# A nanobody against a predicted Bacteroidales transcriptional regulator

The surface this nanobody (VHH) covers belongs to a predicted transcriptional regulator from Bacteroidales. On one side, a short loop runs between largely polar helical segments. On the other, strands present leucine and phenylalanine side chains among polar and charged neighbours.

Target sequence: MKKLTDKELQIMEVLWENGSLSTRDIIQHLPDTTSHFNTIATYIRRLEQHGMIKHQELSPRFYTYQAAVSREQYVSYINKESITRFFDGSYMDFISRLVKHHEVSVDELKELIRMVEEE

Starting binder sequence: QLQLVESGGGLVQAGGSMRLSCAASGSIKYYPMGWHRQAPGKQRELVAAIANGDTYYDDSVKGRFTISRDNTKNTVYLQMNSLKVEDTAVYYCARIDYPGGKPDYWGQGTQVTVSS

Structure prediction before any mutation:
Amino acid sequence: MKKLTDKELQIMEVLWENGSLSTRDIIQHLPDTTSHFNTIATYIRRLEQHGMIKHQELSPRFYTYQAAVSREQYVSYINKESITRFFDGSYMDFISRLVKHHEVSVDELKELIRMVEEE
Amino acid sequence: QLQLVESGGGLVQAGGSMRLSCAASGSIKYYPMGWHRQAPGKQRELVAAIANGDTYYDDSVKGRFTISRDNTKNTVYLQMNSLKVEDTAVYYCARIDYPGGKPDYWGQGTQVTVSS
């Protein structure tokens, strides 16, 4: 898996929200992009080549696409990539920074520990 | 278990019109839907399909049939105009799912008979 460009992520978000869509359906859900049909079709082909989406053939002339990777799987990948790149692979360093910069309170962290211990 | 129930079939004169409905027991929003038909002694064939709003028609019905969906009512429609005797068949609504791109749920079918 690799980090998506902004356009690729826009396409994935459309698929995560809408399920199975044709190329025309995908284009109609994209934001204000005015990209040509062939440009969007090229992105779709590359996302499929990289295993991010898959197609189904309803007939020889009618294909739909859906995400092959869930939003949760992609978010997990991006989180791991960020921690590897910016925190030397240390989740402890990452969490410590969140607490030190007041993005997560100590009380919130204690509650998370309690939830894990009760499982 | 999703249930699909077709209605609207019956007897119609050639050149006439008929509208089929397919009511789903659950959400169909995220799935392509199809209408298939099976004439006596023939294999079931895809007649029309709809993804989100984009549609497909078999060449034998293009320009005469229109598939549509109303996701708030979990219903798919097939408007059939300029009917021909060759359109006589049992018509089945289907939900299409990803592994293989084949229907995973079928309705029981509704008979459409076109008389000359």

Residues are numbered sequentially along each chain, without an antibody numbering scheme. All structures and binding effects here are computed, and none is measured. Each variant is built on and compared with the template, meaning the best design so far.

## 1. A51W

Binder Ala51, in CDR2, rests against target Phe62. The A51W variant is predicted to leave the binder far less able to bind the target. No reliable bound arrangement emerges, so the cause is uncertain, but an indole ring probably needs more room than this site offers. Ala51 stays.

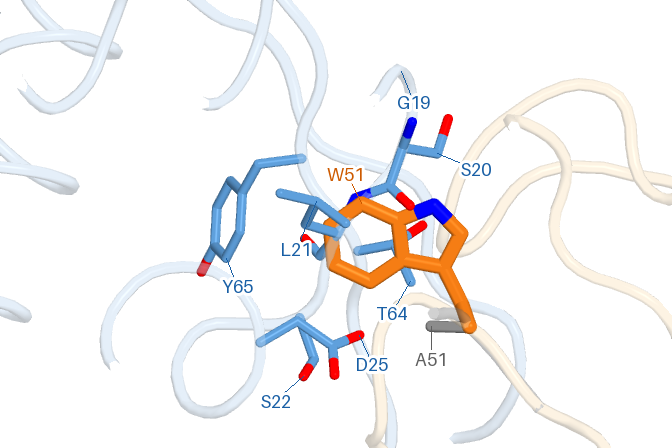
A51W laid onto the earlier pose near target Ser20, Leu21, Ser22 and Asp25, with the old side chain gray, the new one orange and target residues blue. The close-ups each come from a single predicted structure, whose polar contacts are dashed; the description keeps to bonds found in a majority of the models.

## 2. Y30G

Binder Tyr30, in CDR1, lies against target Asn18 and Gly19 and shares a backbone hydrogen bond with Ser20. For the Y30G variant, the predicted strength of binding grows.

Glycine keeps the backbone bond and gives up the packing, while binder Pro32 loses contact with target Leu58. The main chain appears to be what matters here, and glycine may let it settle more easily against the target loop. Y30G enters the template.

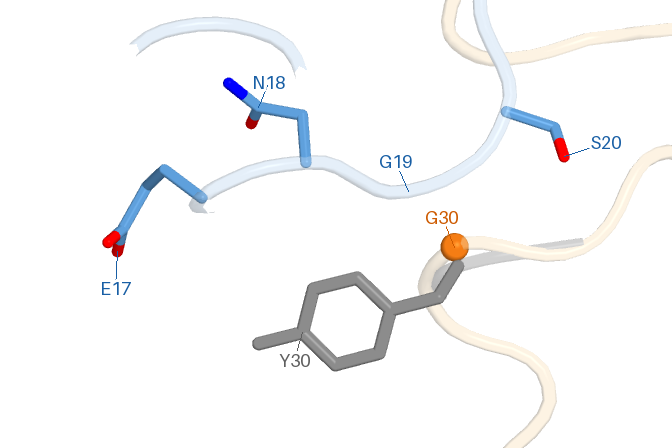
Y30G beside target Asn18, Gly19 and Ser20.

## 3. N52K

Binder Asn52, in CDR2, contacts target Leu21 and Asp25, with a backbone hydrogen bond to the latter. For the binder carrying N52K, the modelled association is on par with the template.

Lysine keeps these contacts, reaches target His29 and hydrogen bonds to Asn18. The cost of ordering a long, flexible side chain may cancel the gain. The template keeps Asn52.

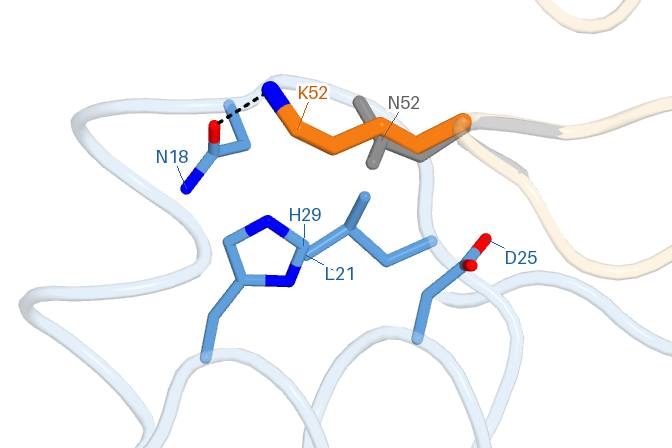
N52K among target Asn18, Leu21, Asp25 and His29.

## 4. Y56F

Binder Tyr56, in CDR2, leans on target Ser59 and Phe62. The computed effect of Y56F on binding is neutral. Phenylalanine touches the same residues, which suggests that the tyrosine hydroxyl contributes little. The template is unchanged.

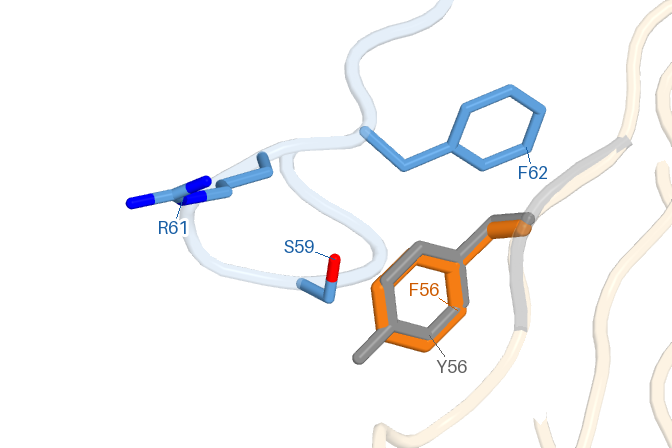
Y56F with target Ser59, Arg61 and Phe62.

## 5. Y56E

Y56E puts an acid in place of the ring that meets target Ser59 and Phe62. Put simply, the binder is expected to stick to the target much as before.

Glutamate still touches target Phe62 and trades Ser59 for a salt bridge with Arg61, while binder Pro32 shifts from target Thr64 to Leu58. The charge pairing plausibly makes up for the missing ring. Tyr56 is retained.

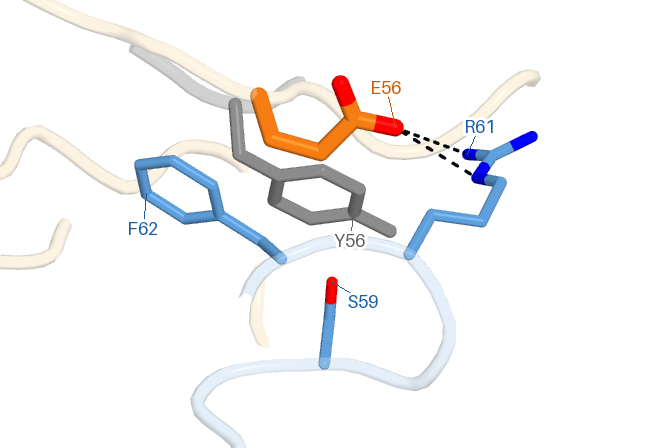
Y56E with target Ser59, Arg61 and Phe62.

## 6. Y56T

Y56T replaces the same ring, beside target Ser59 and Phe62, with a short, branched side chain. If it is made, the binder is predicted to bind far worse.

Threonine contacts only target Phe62. Binder Ala49 loses its own contact with that ring, and binder Asp59, in the framework, loses its salt bridge to target Arg61. Binder Pro32 shifts as in Y56E, and binder Tyr98 gains contact with target Ser20. Threonine may lack the reach that lets a ring or glutamate support this patch. The substitution is dropped.

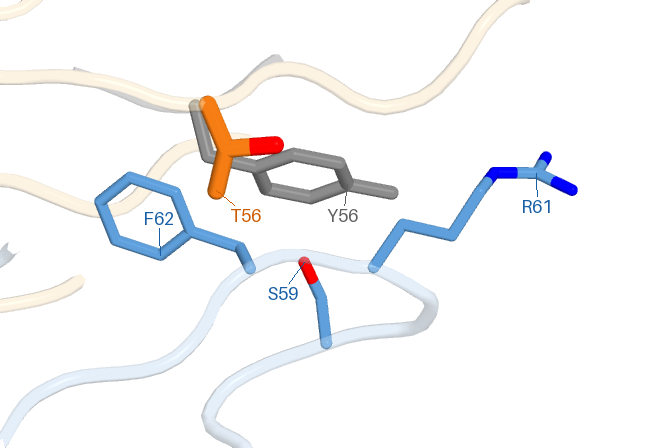
Y56T with target Ser59, Arg61 and Phe62.

## 7. G30N and N52H

Binder Gly30 bonds to the backbone of target Ser20, and binder Asn52 sits against target Leu21 and Asp25. The G30N and N52H variant is predicted to be less able to bind.

Both backbone hydrogen bonds survive. The new asparagine touches target Asn18 and Gly19, and the histidine adds target His29. Restoring a side chain at position 30 may undo the benefit of glycine, but the two effects cannot be separated. Neither substitution is kept.

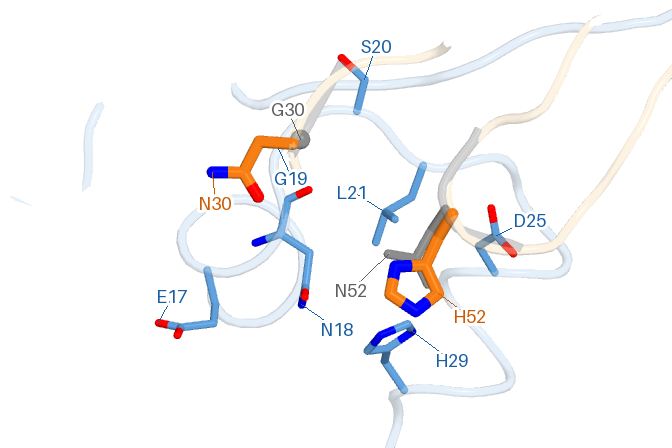
G30N and N52H near target Asn18, Gly19, Ser20, Asp25 and His29.

## 8. D54N and Y98L

Binder Asp54, in CDR2, nestles among target Ser22, Arg24 and Phe62, with a hydrogen bond to Ser22 and a backbone hydrogen bond to Asp25. Binder Tyr98, in CDR3, lies along target Lys54, His55 and Gln56. With D54N and Y98L, the computed strength of binding shrinks sharply.

The variant has no dependable modelled pose. Removing a negative charge beside target Arg24 is a possible cause, though Y98L may also contribute. Both are discarded.

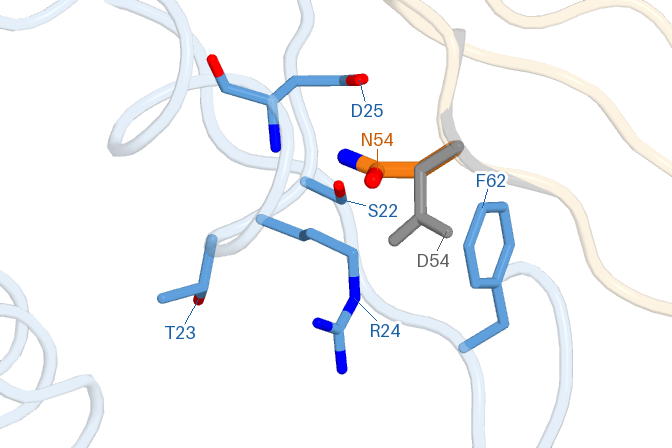
D54N laid onto the earlier pose near target Ser22, Arg24, Asp25 and Phe62.

## 9. G53T and Y98Q

Binder Gly53, in CDR2, makes a backbone hydrogen bond to target Asp25, while binder Tyr98 covers the target strand from Lys54 to Gln56. For the binder carrying G53T and Y98Q, the predicted association is favored over the template.

Threonine keeps the backbone bond and adds hydrogen bonds to target Asp25 and Gln28. The glutamine only grazes target Gln56. The gain could come from the new polar contacts, from removing the tyrosine, or from both. The pair enters the template.

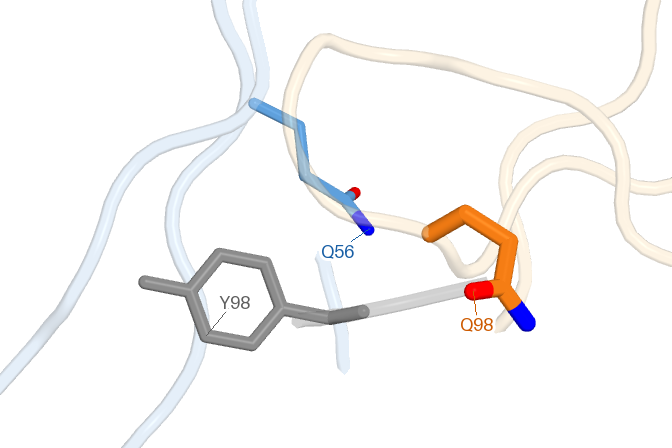
Y98Q beside target Gln56, with the old binder laid onto the new pose.

## 10. G30D and T55Q

Binder Gly30 pairs with the backbone of target Ser20, and binder Thr55, in CDR2, just brushes target Phe62. The modelled effect of G30D with T55Q on binding is negative.

Aspartate keeps the backbone bond and touches target Gly19, while glutamine remains as peripheral as threonine. This again fits a preference for glycine at position 30, without isolating it. Neither is adopted.

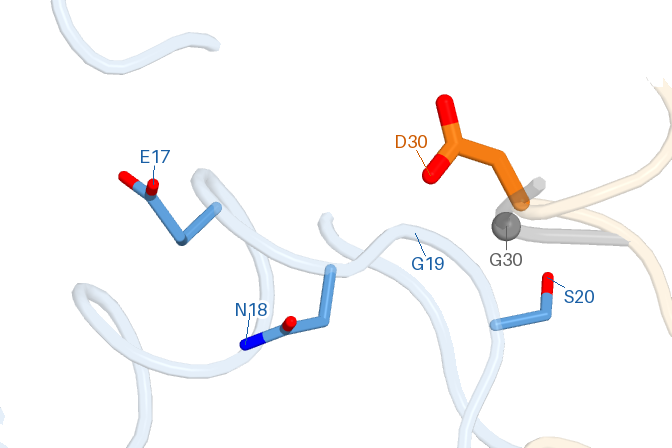
G30D beside target Glu17, Asn18, Gly19 and Ser20.

## 11. A51S and D97S

In this template, binder Ala51 lightly touches target Ser20, Ser22, Asp25, Phe62 and Thr64. Binder Asp97, in CDR3, skims target Gln56 and Gln66. Together, A51S and D97S are expected to make the binder stick less tightly.

Binder Ser51 meets target Leu21 and hydrogen bonds to Asp25, while binder Ser97 hardly reaches target Gln56. Burying a hydroxyl may cost more than its bond repays, although the lost acid could also matter. The template stands.

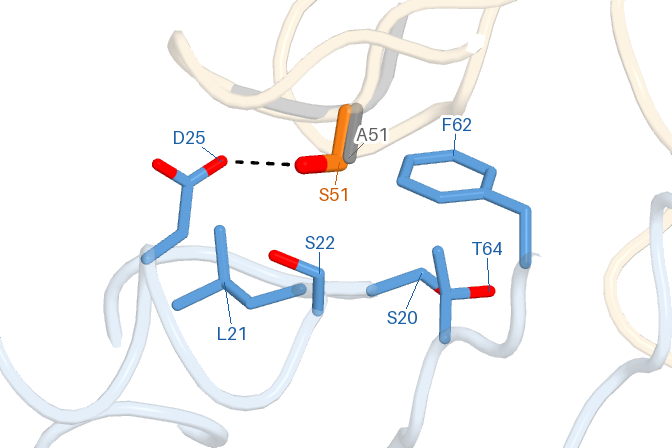
A51S among target Ser20, Leu21, Ser22, Asp25 and Phe62.

## 12. D54E and T55E

Binder Asp54 engages target Ser22, Arg24, Asp25 and Phe62, while binder Thr55 sits at the fringe of that ring. If D54E and T55E are made, the binder is predicted to bind far worse.

Binder Glu54 keeps the packing and the bond to target Ser22 and forms a salt bridge with Arg24, but loses the backbone bond to Asp25. Binder Glu55 stays marginal. The longer acid at position 54 may displace the loop, though T55E cannot be cleared. Both are dropped.

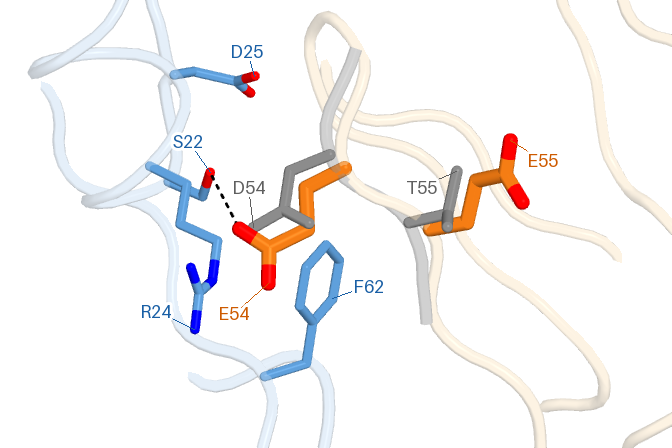
D54E and T55E with target Ser22, Arg24, Asp25 and Phe62.

## 13. G101L

Binder Gly101, in CDR3, makes glancing contact with target Gln56, Glu57 and Leu58. The G101L variant is computed to leave the binder less able to bind.

Leucine only brushes target Glu57, and binder Pro99 gains contact with target Gln56. These contacts do not explain the loss, though the loop may need glycine's flexibility. Gly101 stays.

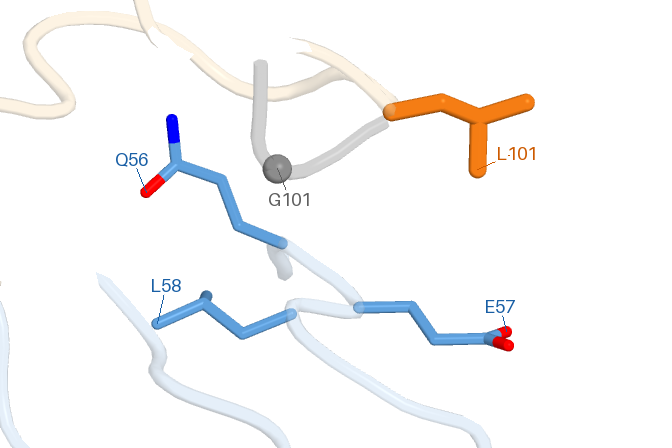
G101L near target Gln56, Glu57 and Leu58.

## 14. N52R and Y56S

Binder Asn52 touches target Leu21 and Asp25, and binder Tyr56 rests on target Ser59 and Phe62. For the N52R and Y56S variant, the predicted strength of binding shrinks.

Arginine adds a hydrogen bond to target His29, and serine bonds to target Ser59 while still touching Phe62. Binder Pro32, Leu46 and Gln98 gain contacts with target Leu58, Ser59 and Gln56, respectively. However, binder Asp59 loses its salt bridge to target Arg61, as with Y56T, which casts suspicion on the short side chain. Neither substitution is kept.

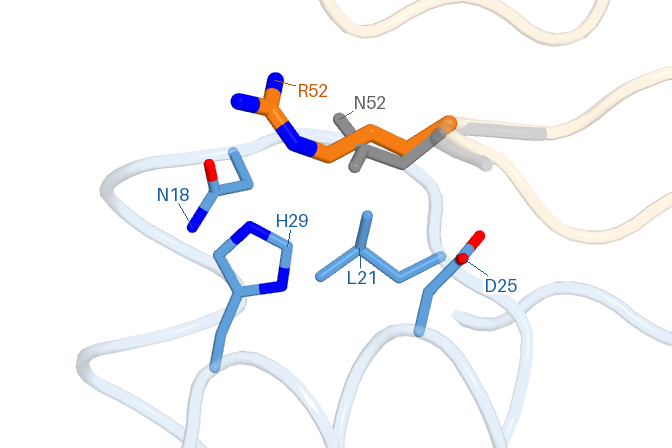
N52R among target Asn18, Leu21, Asp25 and His29.

## 15. Y56F and G101S

Binder Tyr56 contacts target Ser59 and Phe62, and binder Gly101 skirts the target strand from Gln56 to Leu58. With Y56F and G101S, the modelled association is disfavored relative to the template.

Phenylalanine preserves the packing, while serine finds no lasting target contact. Since Y56F alone is neutral on an earlier template and G101L is unfavorable, losing the glycine is the likelier cause. The template is unchanged.

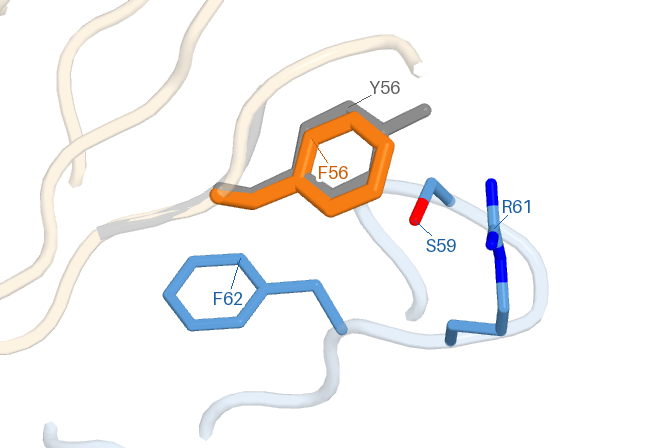
Y56F beside target Ser59, Arg61 and Phe62.

## 16. I96W

Binder Ile96, in CDR3, sits against target Leu58. The predicted effect of I96W on binding is positive.

Tryptophan contacts the same leucine, and binder Pro32 regains its contact there. Binder Asp97 also gains backbone hydrogen bonds to target Gln56 and Gln66. The broad ring probably covers the leucine more fully and helps seat CDR3 along the strands. I96W enters the template.

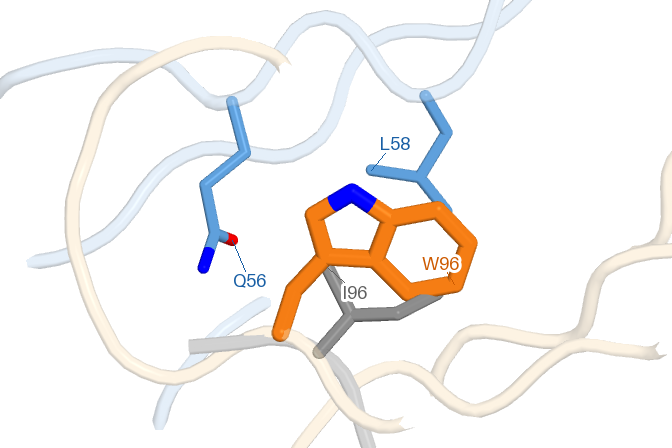
I96W with target Gln56 and Leu58.

## 17. A49K

Binder Ala49, in CDR2, abuts target Phe62. Put simply, A49K is expected to make the binder stick far less tightly. The complex cannot be modelled with confidence, but a long, charged side chain likely fits poorly where a methyl group meets an aromatic ring. Ala49 stays.

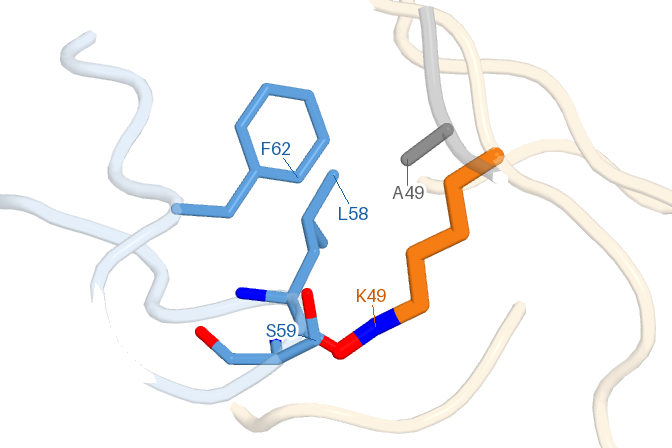
A49K near target Leu58, Ser59 and Phe62.

## 18. T53H

Binder Thr53 hydrogen bonds to target Asp25 and Gln28, in addition to its backbone bond to Asp25. If T53H is made, the binder is predicted to bind about equally well.

Histidine retains only the backbone bond, which suggests that threonine's side-chain bonds are dispensable in this template. Thr53 is retained.

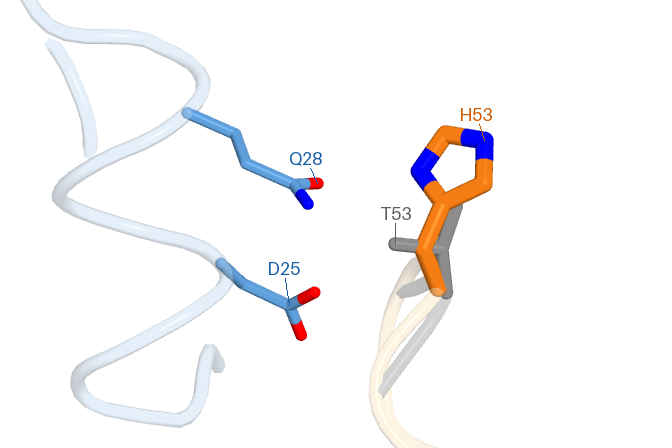
T53H beside target Asp25 and Gln28.

## 19. D54Y

Binder Asp54 lies against target Ser22, Arg24 and Phe62, with hydrogen bonds to Ser22 and Asp25. The D54Y variant is predicted to be far less able to bind.

Tyrosine keeps the packing partners but loses those hydrogen bonds. The site seems to need a short acid that can bond at the start of the target helix while keeping the main chain close. The substitution is dropped.

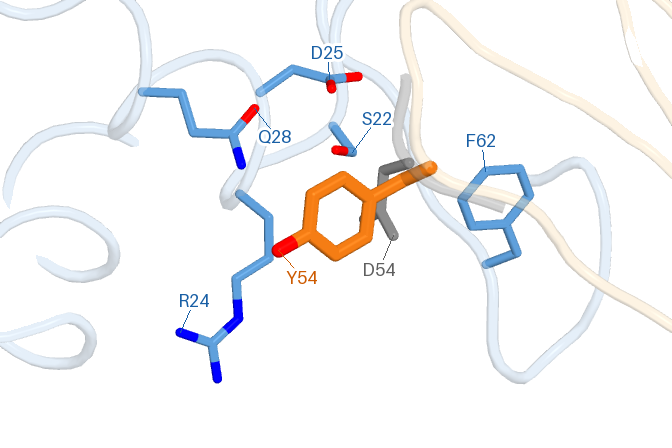
D54Y among target Ser22, Arg24, Asp25, Gln28 and Phe62.

## The best design

The best design is variant 16, which carries Y30G, G53T, I96W and Y98Q. It is predicted to bind far better than the starting nanobody, and its interface is modelled with confidence.

Final binder sequence: QLQLVESGGGLVQAGGSMRLSCAASGSIKGYPMGWHRQAPGKQRELVAAIANTDTYYDDSVKGRFTISRDNTKNTVYLQMNSLKVEDTAVYYCARWDQPGGKPDYWGQGTQVTVSS

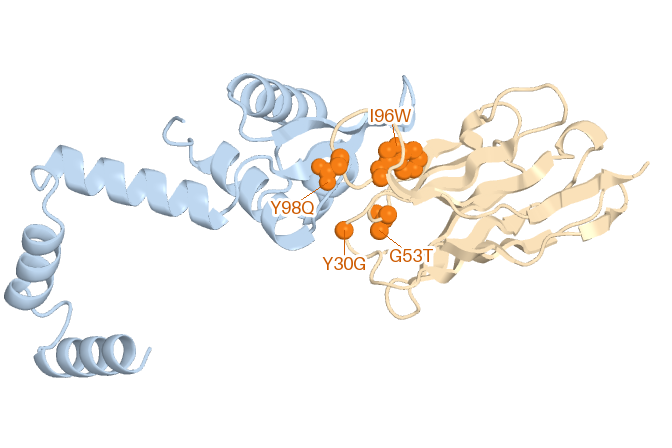
The whole final complex, with the target pale blue, the binder pale orange and the side chains that differ from the start as orange spheres.

## What this target wants from a binder

The predictions favor a binder that brings its main chain close to the target. Binder position 30 bonds to the backbone of target Ser20 and does best as glycine among the residues tried. Binder positions 52 to 54 make backbone bonds to target Asp25. Position 52 accepts asparagine or lysine, and 53 accepts threonine or histidine, but every variant that replaces Asp54, alone or in a pair, fares far worse.

Around target Phe62, the predictions favor small alanines at binder positions 49 and 51 and an aromatic ring or glutamate at 56, with binder Asp59 paired to target Arg61. Along the strands, they favor binder Trp96 over target Leu58 and glycine at binder position 101. Binder Asp97, Gln98 and Gly100 supply backbone hydrogen bonds there, and Pro99 rests on target Lys54 and Gln66. Binder Gln98 is supported only jointly with G53T.

The changes to avoid, by these predictions, are bulky side chains at binder positions 49 and 51, short polar ones at 56, and replacement of Asp54 or Gly101. Extra contacts alone are a poor guide, since several variants gain them while their computed binding weakens.